Engineer: What surface of the target does the binder cover?

Analyst: A long, mostly helical face of FliT, a flagellar protein from Thiomicrospira, where hydrophobic patches lie among glutamines and charged side chains. Every structure and binding change here is a computed prediction, not an observation.

Engineer: The target sequence is: MSAVGYTSYQGDLMLLTLSAQMLNAAKHADWDQLSLLEKQFAQAVKAHFEQPGLVDDQKQGLATQLLAQQDQVQALVKKAQRDVQALMNVEERTNKAMHSYLNVENARTR

The starting minibinder, our first running best, is: EEEEEDEELEELLEEEEEEDEEQEELMSQLSSFSSGGGKFDFREYIKVLKLLIKRNGITIKILFLLMKILKKRMKK

Co-folded model of the target and the binder:
Amino acid sequence: MSAVGYTSYQGDLMLLTLSAQMLNAAKHADWDQLSLLEKQFAQAVKAHFEQPGLVDDQKQGLATQLLAQQDQVQALVKKAQRDVQALMNVEERTNKAMHSYLNVENARTR
Amino acid sequence: EEEEEDEELEELLEEEEEEDEEQEELMSQLSSFSSGGGKFDFREYIKVLKLLIKRNGITIKILFLLMKILKKRMKK
Repeated sequence: MSAVGYTSYQGDLMLLTLSAQMLNAAKHADWDQLSLLEKQFAQAVKAHFEQPGLVDDQKQGLATQLLAQQDQVQALVKKAQRDVQALMNVEERTNKAMHSYLNVENARTR
Repeated sequence: EEEEEDEELEELLEEEEEEDEEQEELMSQLSSFSSGGGKFDFREYIKVLKLLIKRNGITIKILFLLMKILKKRMKK
């Protein structure tokens, strides 16, 4: 049975570890891992910051770090969205061009 | 199926845009507090973090859907 009642330090470490793992997954384009970590991170944030008795002067640095890392994660995911959209547009034109080219080539060789 | 994915994508993009606007406003509020030198309530930071987490979820769903659509197009 796992220890009940994580210390505030262990909660802080868990959040930072998950956030860093998310950033690393995003940098390596491991989107399946990122999706899993995001769910874990969301649950950990809720559990950690909704505890009664949190003192805000001790947690501002942690929150700022997490915001910065998560902003980087979001930027990487949005960049990936744009890259996939661009690839779809290029592939559509390429397939149409290749199809038209092959049709002309076949007619000519006949 | 292709029409379902386009509709889902459009809905997610609209939701992402709404969340982007809300996040930008909240981030501007946090930046103003930092510059103003007033006392910060870390609960405002947590609000922004929770919003960003929500947007990350939406943004990731959009990425997966885009990759699914691309994969189908490559088969043609």

Its second helix makes most of the contacts. What about F42->I, M67->L and R73->I together, all in that helix?

Analyst: Binder F42 rests on target L54, D56 and K59, M67 on target W31, and R73 on target M88.

Engineer: Assuming this mutant were built, would it beat the running best at binding?

Analyst: Probably not; they're predicted to be even, so the starting design stays. I42 touches target F49, L54 and K59, L67 shifts to target V84, and I73 meets target M88 and E91. The new packing may simply replace the old.

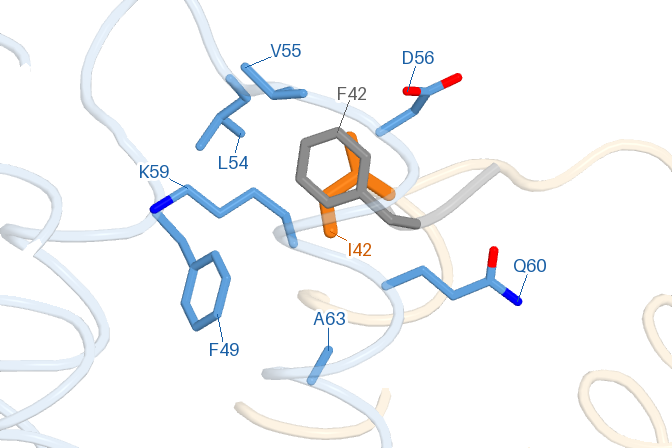
F42->I near target F49, L54 and K59, with the old side chain gray, the new one orange and target residues blue. Dashes in these pictures mark polar contacts in a single prediction; the description keeps to bonds found in a majority of the models.

Engineer: Take Q23->K, I46->Y and F64->L.

Analyst: Q23, in the binder's first helix, has no lasting contact. In the second, I46 touches target F49, and F64 covers target W31, D32 and S35.

Engineer: Upgrade or downgrade?

Analyst: Neither; a predicted sideways move, and it isn't kept. K23 forms a salt bridge with target D71 and a hydrogen bond with Q74. Y46 packs against target V45, F49 and E50, hydrogen bonding to the last. L64 retains only target W31, so gains and losses may cancel.

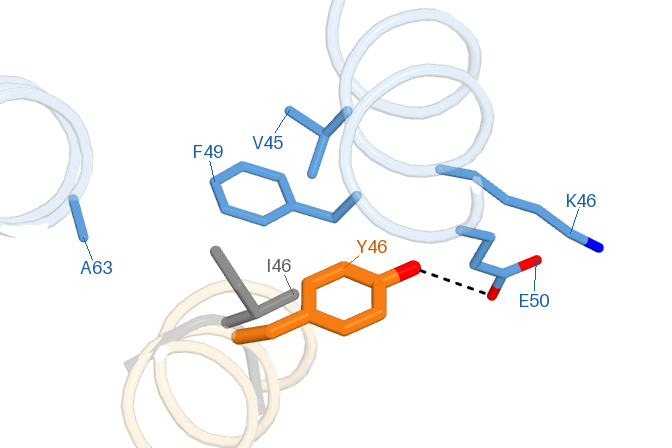
I46->Y beside target V45, F49 and E50.

Engineer: Is binding lost with I46->V alone, shortening the side chain against target F49?

Analyst: No, it's preserved in the prediction, and the running best stands. V46 still reaches target F49, which binder F42 now touches too. The extra carbon appears dispensable.

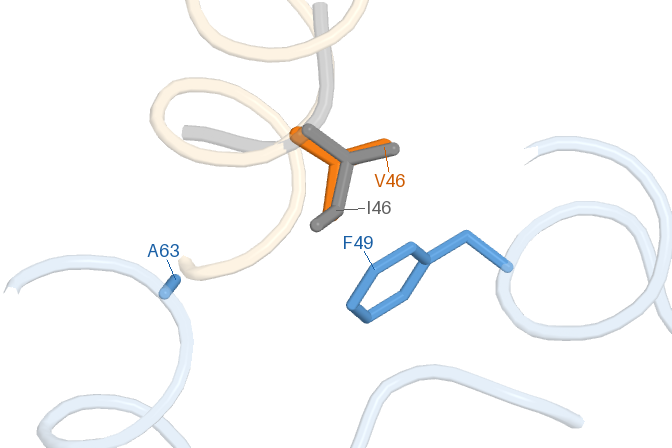
I46->V with target F49 and A63.

Engineer: Binder V48, in the second helix, leans on target L67. Is binding impaired by V48->L?

Analyst: No, it's expected to hold level, so valine stays. Leucine meets the same target L67, and its added length finds no new partner.

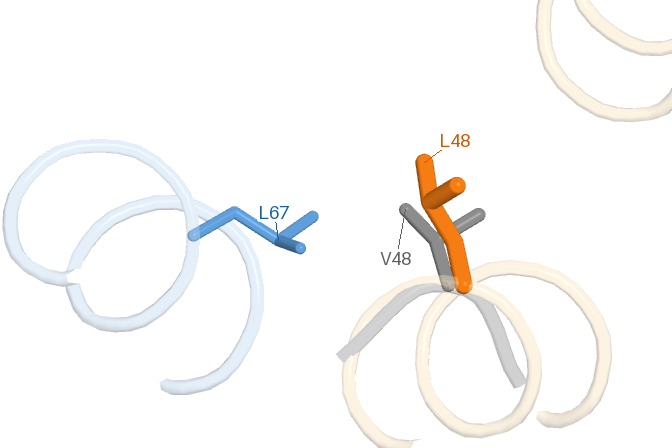
V48->L against target L67.

Engineer: What about L49->N, I53->K and N56->G?

Analyst: All lie midway along the binder's second helix. L49 nestles among target F41, V45, L66 and L67, I53 contacts target F41, A42 and V45, and N56 hydrogen bonds to target Q70.

Engineer: Would that mutant beat the running best?

Analyst: Probably not; the prediction has them even, and it's set aside. N49 touches target F49, K53 lies against target V45 and K46, and G56 makes almost no contact. Binder Y45 leaves target A63 and L67 for H48 and V55. The binder seems to settle differently, which may offset the lost hydrophobic packing.

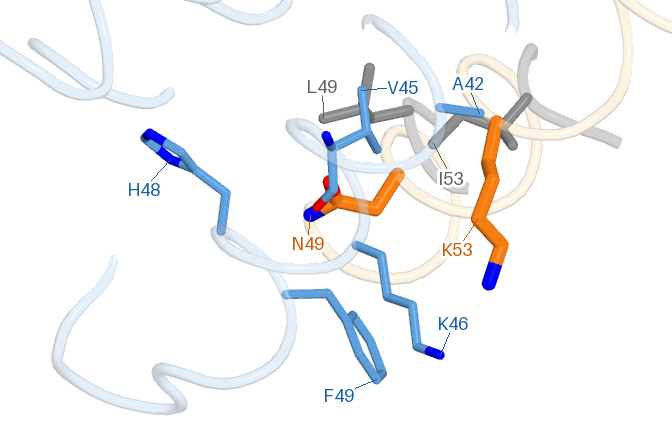
L49->N and I53->K near target V45, K46 and F49, with the old binder laid onto the new pose.

Engineer: F42->A removes the binder's ring from target L54, D56 and K59. Upgrade or downgrade?

Analyst: Neither, as modelled, so F42 remains. Alanine has no stable contact, and binder Y45 and L49 lose target L67, while N56 gains a hydrogen bond to target Q74. With isoleucine also tolerated in an earlier mutant, the ring looks optional.

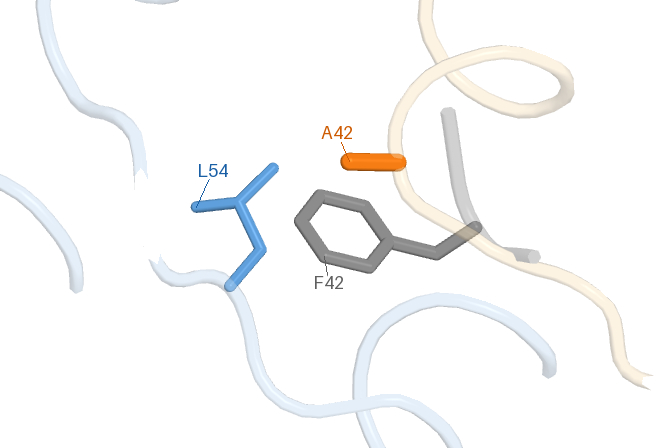
F42->A near target L54, with the old binder laid onto the new pose.

Engineer: E21, in the binder's first helix, has no regular partner on the target. Is binding lost with E21->Q?

Analyst: No, it's predicted to be preserved, and the mutation isn't adopted. Glutamine finds no partner either, so this charge probably matters little to the interface.

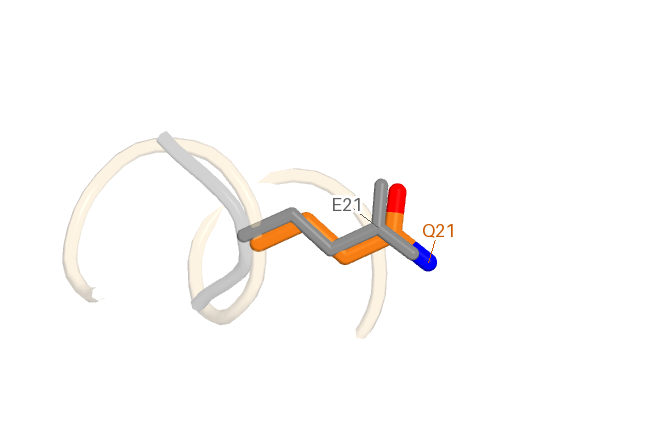
E21->Q, with no target residue close enough to be drawn.

Engineer: Binder R55, in the second helix, lies against target Q74 and near the like charge of K78. Is binding impaired by R55->Q?

Analyst: No, computed binding is about the same, and arginine stays. Q55 only grazes those two residues. Relief from repulsion may be balanced by lost packing.

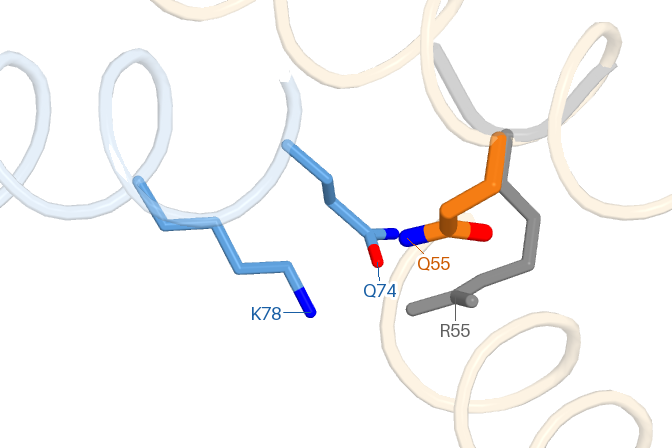
R55->Q beside target Q74 and K78.

Engineer: A turn further along, binder T59 packs against target V77 and K78, with a backbone hydrogen bond to Q81. Would a T59->S mutant beat the running best?

Analyst: Most likely, yes; it's predicted to bind better and becomes the running best. Serine gives up that packing, keeps the bond to target Q81 and hydrogen bonds to target Q74. Binder N56 also gains packing and a backbone hydrogen bond with Q74. Removing the methyl group plausibly lets these polar groups fit together more closely.

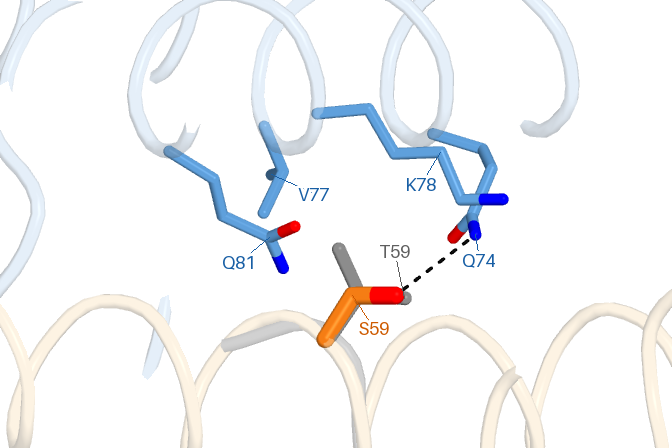
T59->S among target Q74, V77, K78 and Q81.

Engineer: With S59 in place, is V48->L, at the contact with target L67, an upgrade or a downgrade?

Analyst: Neither; another predicted sideways move, so it's left out. L48 again touches only target L67. On both backgrounds, either aliphatic side chain seems adequate.

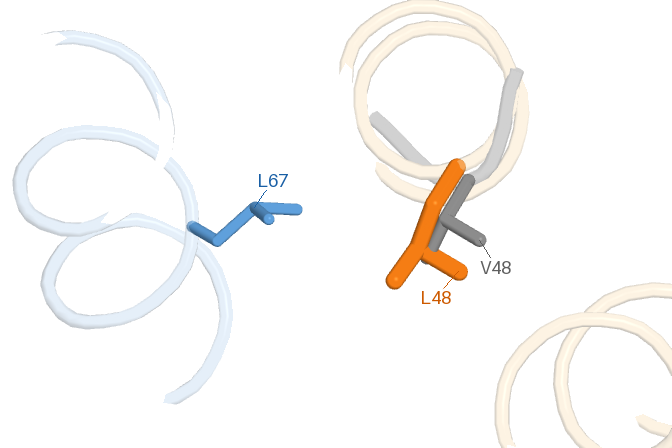
V48->L beside target L67, in the binder carrying S59.

Engineer: Consider L52->S, S59->Y and L70->V.

Analyst: Along the binder's second helix, L52 lies on target Q70, D71 and Q74, S59 bonds to target Q74 and Q81, and L70 contacts target V84, L87 and M88.

Engineer: Is binding lost?

Analyst: Yes, predicted binding declines, and the running best holds. S52 trades its packing for hydrogen bonds to target Q74. Y59 lies on target Q74, V77 and K78 but lacks serine's bond to Q74, and V70 no longer reaches target L87. Bulk at 59 may disturb the polar fit, though the shortened leucines could equally be responsible.

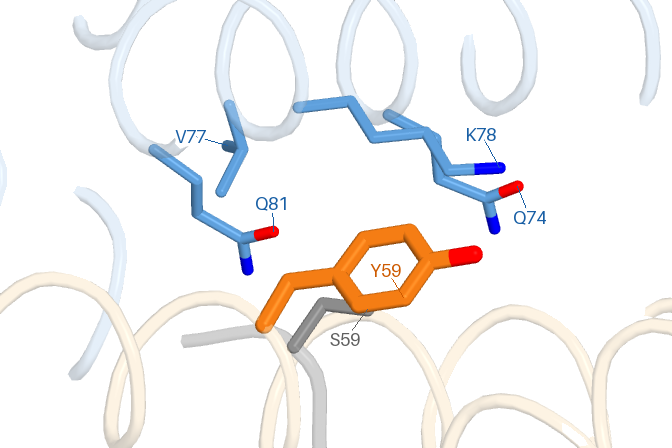
S59->Y among target Q74, V77, K78 and Q81.

Engineer: And K50->A, I53->A and I62->L, in the same helix?

Analyst: Binder K50 forms a salt bridge with target E50, I53 sits on target F41, A42 and V45, and I62 touches target Q81.

Engineer: Is binding impaired?

Analyst: Yes, it's predicted to weaken, so none is kept. A50 touches target F49 but cannot form the salt bridge, A53 loses target V45, and L62 still meets target Q81. The alanines are the likelier causes, since they remove a charge pair and hydrophobic bulk, but neither is tested alone.

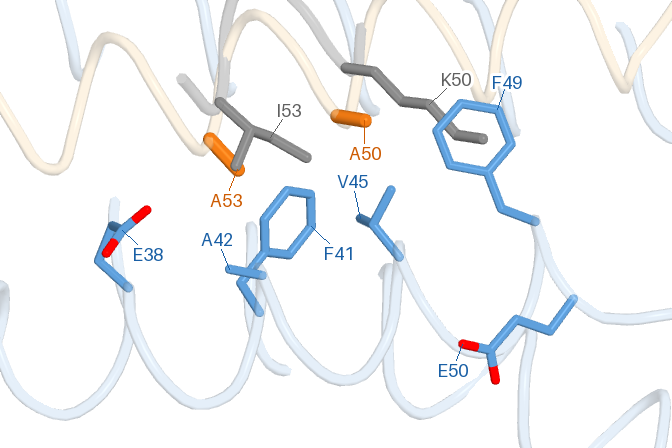
I53->A and K50->A facing target F41, A42, V45, F49 and E50.

Engineer: How about R55->D, I62->M and L63->H?

Analyst: Binder R55 contacts target Q74 near K78, I62 rests on target Q81, and neighboring L63 fits among target W31, V77, A80 and Q81.

Engineer: Would that mutant beat the running best?

Analyst: Probably not; it's predicted to fall far short and is dropped. No reliable bound arrangement emerges, so there are no new contacts to read. A polar histidine in leucine's largely hydrophobic pocket is a reasonable suspect, but the other mutations may contribute.

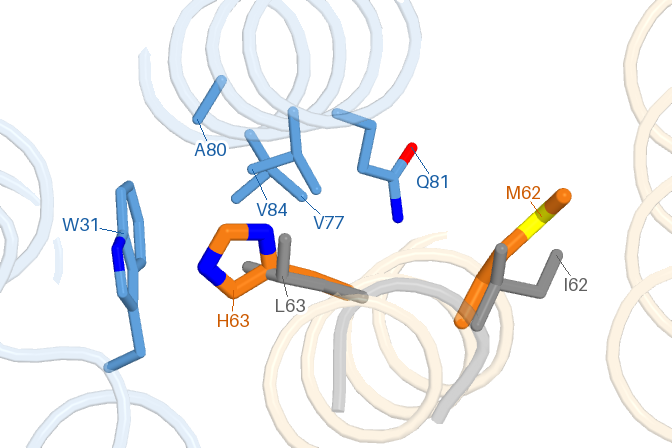
L63->H and I62->M near target W31, V77, A80 and Q81.

Engineer: Take E16->N, L66->P and M67->Y.

Analyst: E16, in the binder's first helix, touches target K78 and hydrogen bonds to Q81. In the second, L66 lies on target Q81, V84 and Q85, and M67 on target W31.

Engineer: Upgrade or downgrade?

Analyst: A large predicted downgrade, leaving the running best unchanged. The binder's placement is too uncertain to assign contacts. Proline lacks the backbone hydrogen a helix needs and could distort this stretch, although its effect can't be separated from the others.

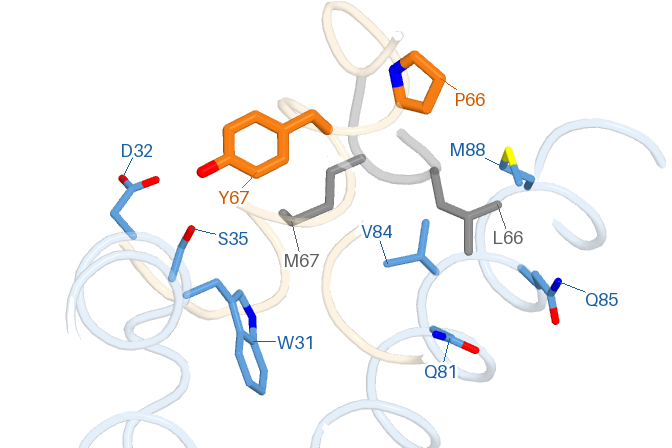
L66->P and M67->Y near target W31, Q81, V84 and Q85, with the mutant laid onto the earlier design's pose.

Engineer: Binder N56 hydrogen bonds to target Q70 and Q74 and packs against Q74. Is binding lost with N56->I?

Analyst: No, it's expected to be preserved, and asparagine stays. Isoleucine packs against target Q70, V73 and Q74, so nonpolar contact apparently makes up for the missing hydrogen bonds.

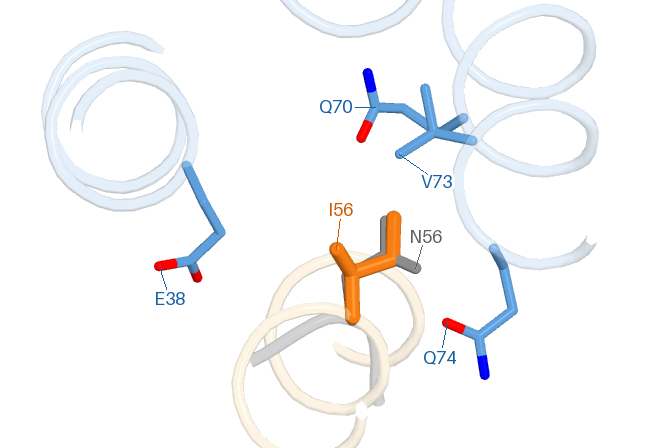
N56->I among target Q70, V73 and Q74.

Engineer: What about S34->A, F40->N and L66->K?

Analyst: S34, in the binder's first helix, has no consistent target contact. F40, in the loop, touches target Q60, and L66 rests on target Q81, V84 and Q85.

Engineer: Is binding impaired?

Analyst: Not at all; it's predicted to be enhanced, and this mutant becomes the running best. K66 packs against target V84 and M88 and hydrogen bonds to Q85. N40 only brushes target Q60, which binder Y45 now contacts, and A34 still has no partner. Lysine's long hydrocarbon stem and charged tip may suit this mixed surface, and alanine may steady the first helix, but no single mutation can claim the gain.

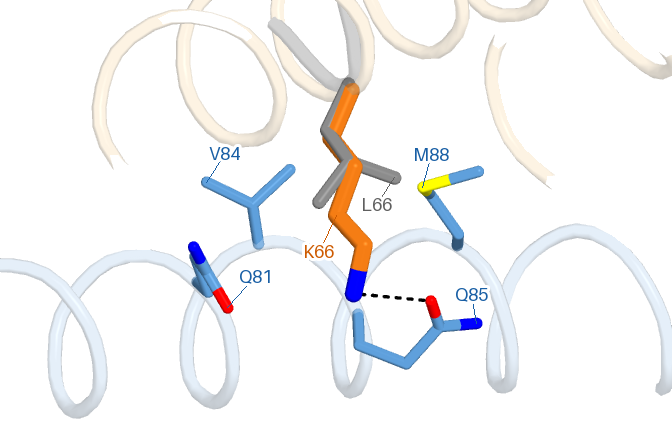
L66->K beside target Q81, V84, Q85 and M88.

Engineer: Which design is best overall?

Analyst: That one, carrying S34->A, F40->N, T59->S and L66->K. It's predicted to bind better than the start, with a confidently modelled interface. Its sequence is: EEEEEDEELEELLEEEEEEDEEQEELMSQLSSFASGGGKNDFREYIKVLKLLIKRNGISIKILFLKMKILKKRMKK

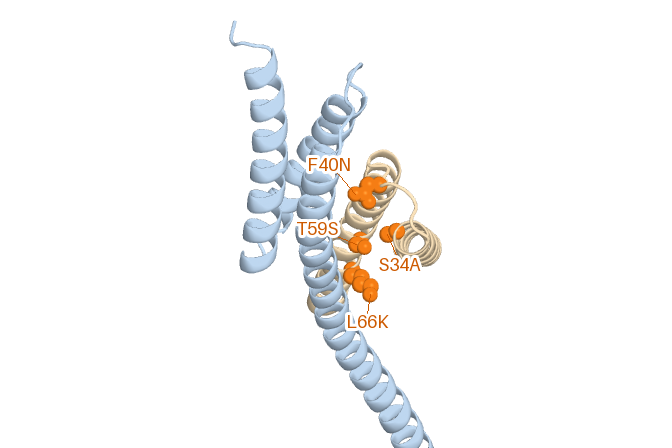
The final complex, with the target pale blue, the binder pale orange and side chains that differ from the start as orange spheres.

Engineer: So what does this target want from a binder?

Analyst: The predictions favor a long helix with a hydrophobic face. Binder L49 and I53 cover the patch around target V45, I60, L63 and F64 cover the region around target W31 and V77, and L70 meets target V84, L87 and M88. Those roles rest mainly on contacts, and one repositioned mutant copes without L49 and I53.

Polar residues complete the fit: binder K50 opposite target E50, E16 and D20 by target Q81 and K78, and possibly lysine at 66 for target Q85. The clearest single preference is serine over threonine at binder 59, beside target Q74. Binder positions 42, 46, 48 and 56 tolerate substitution without a predicted gain.

With the caution that they come from combined mutations, the predictions argue against proline within the binding helix, histidine at 63, a bulky ring at 59, and trimming several packing or salt-bridging side chains at once.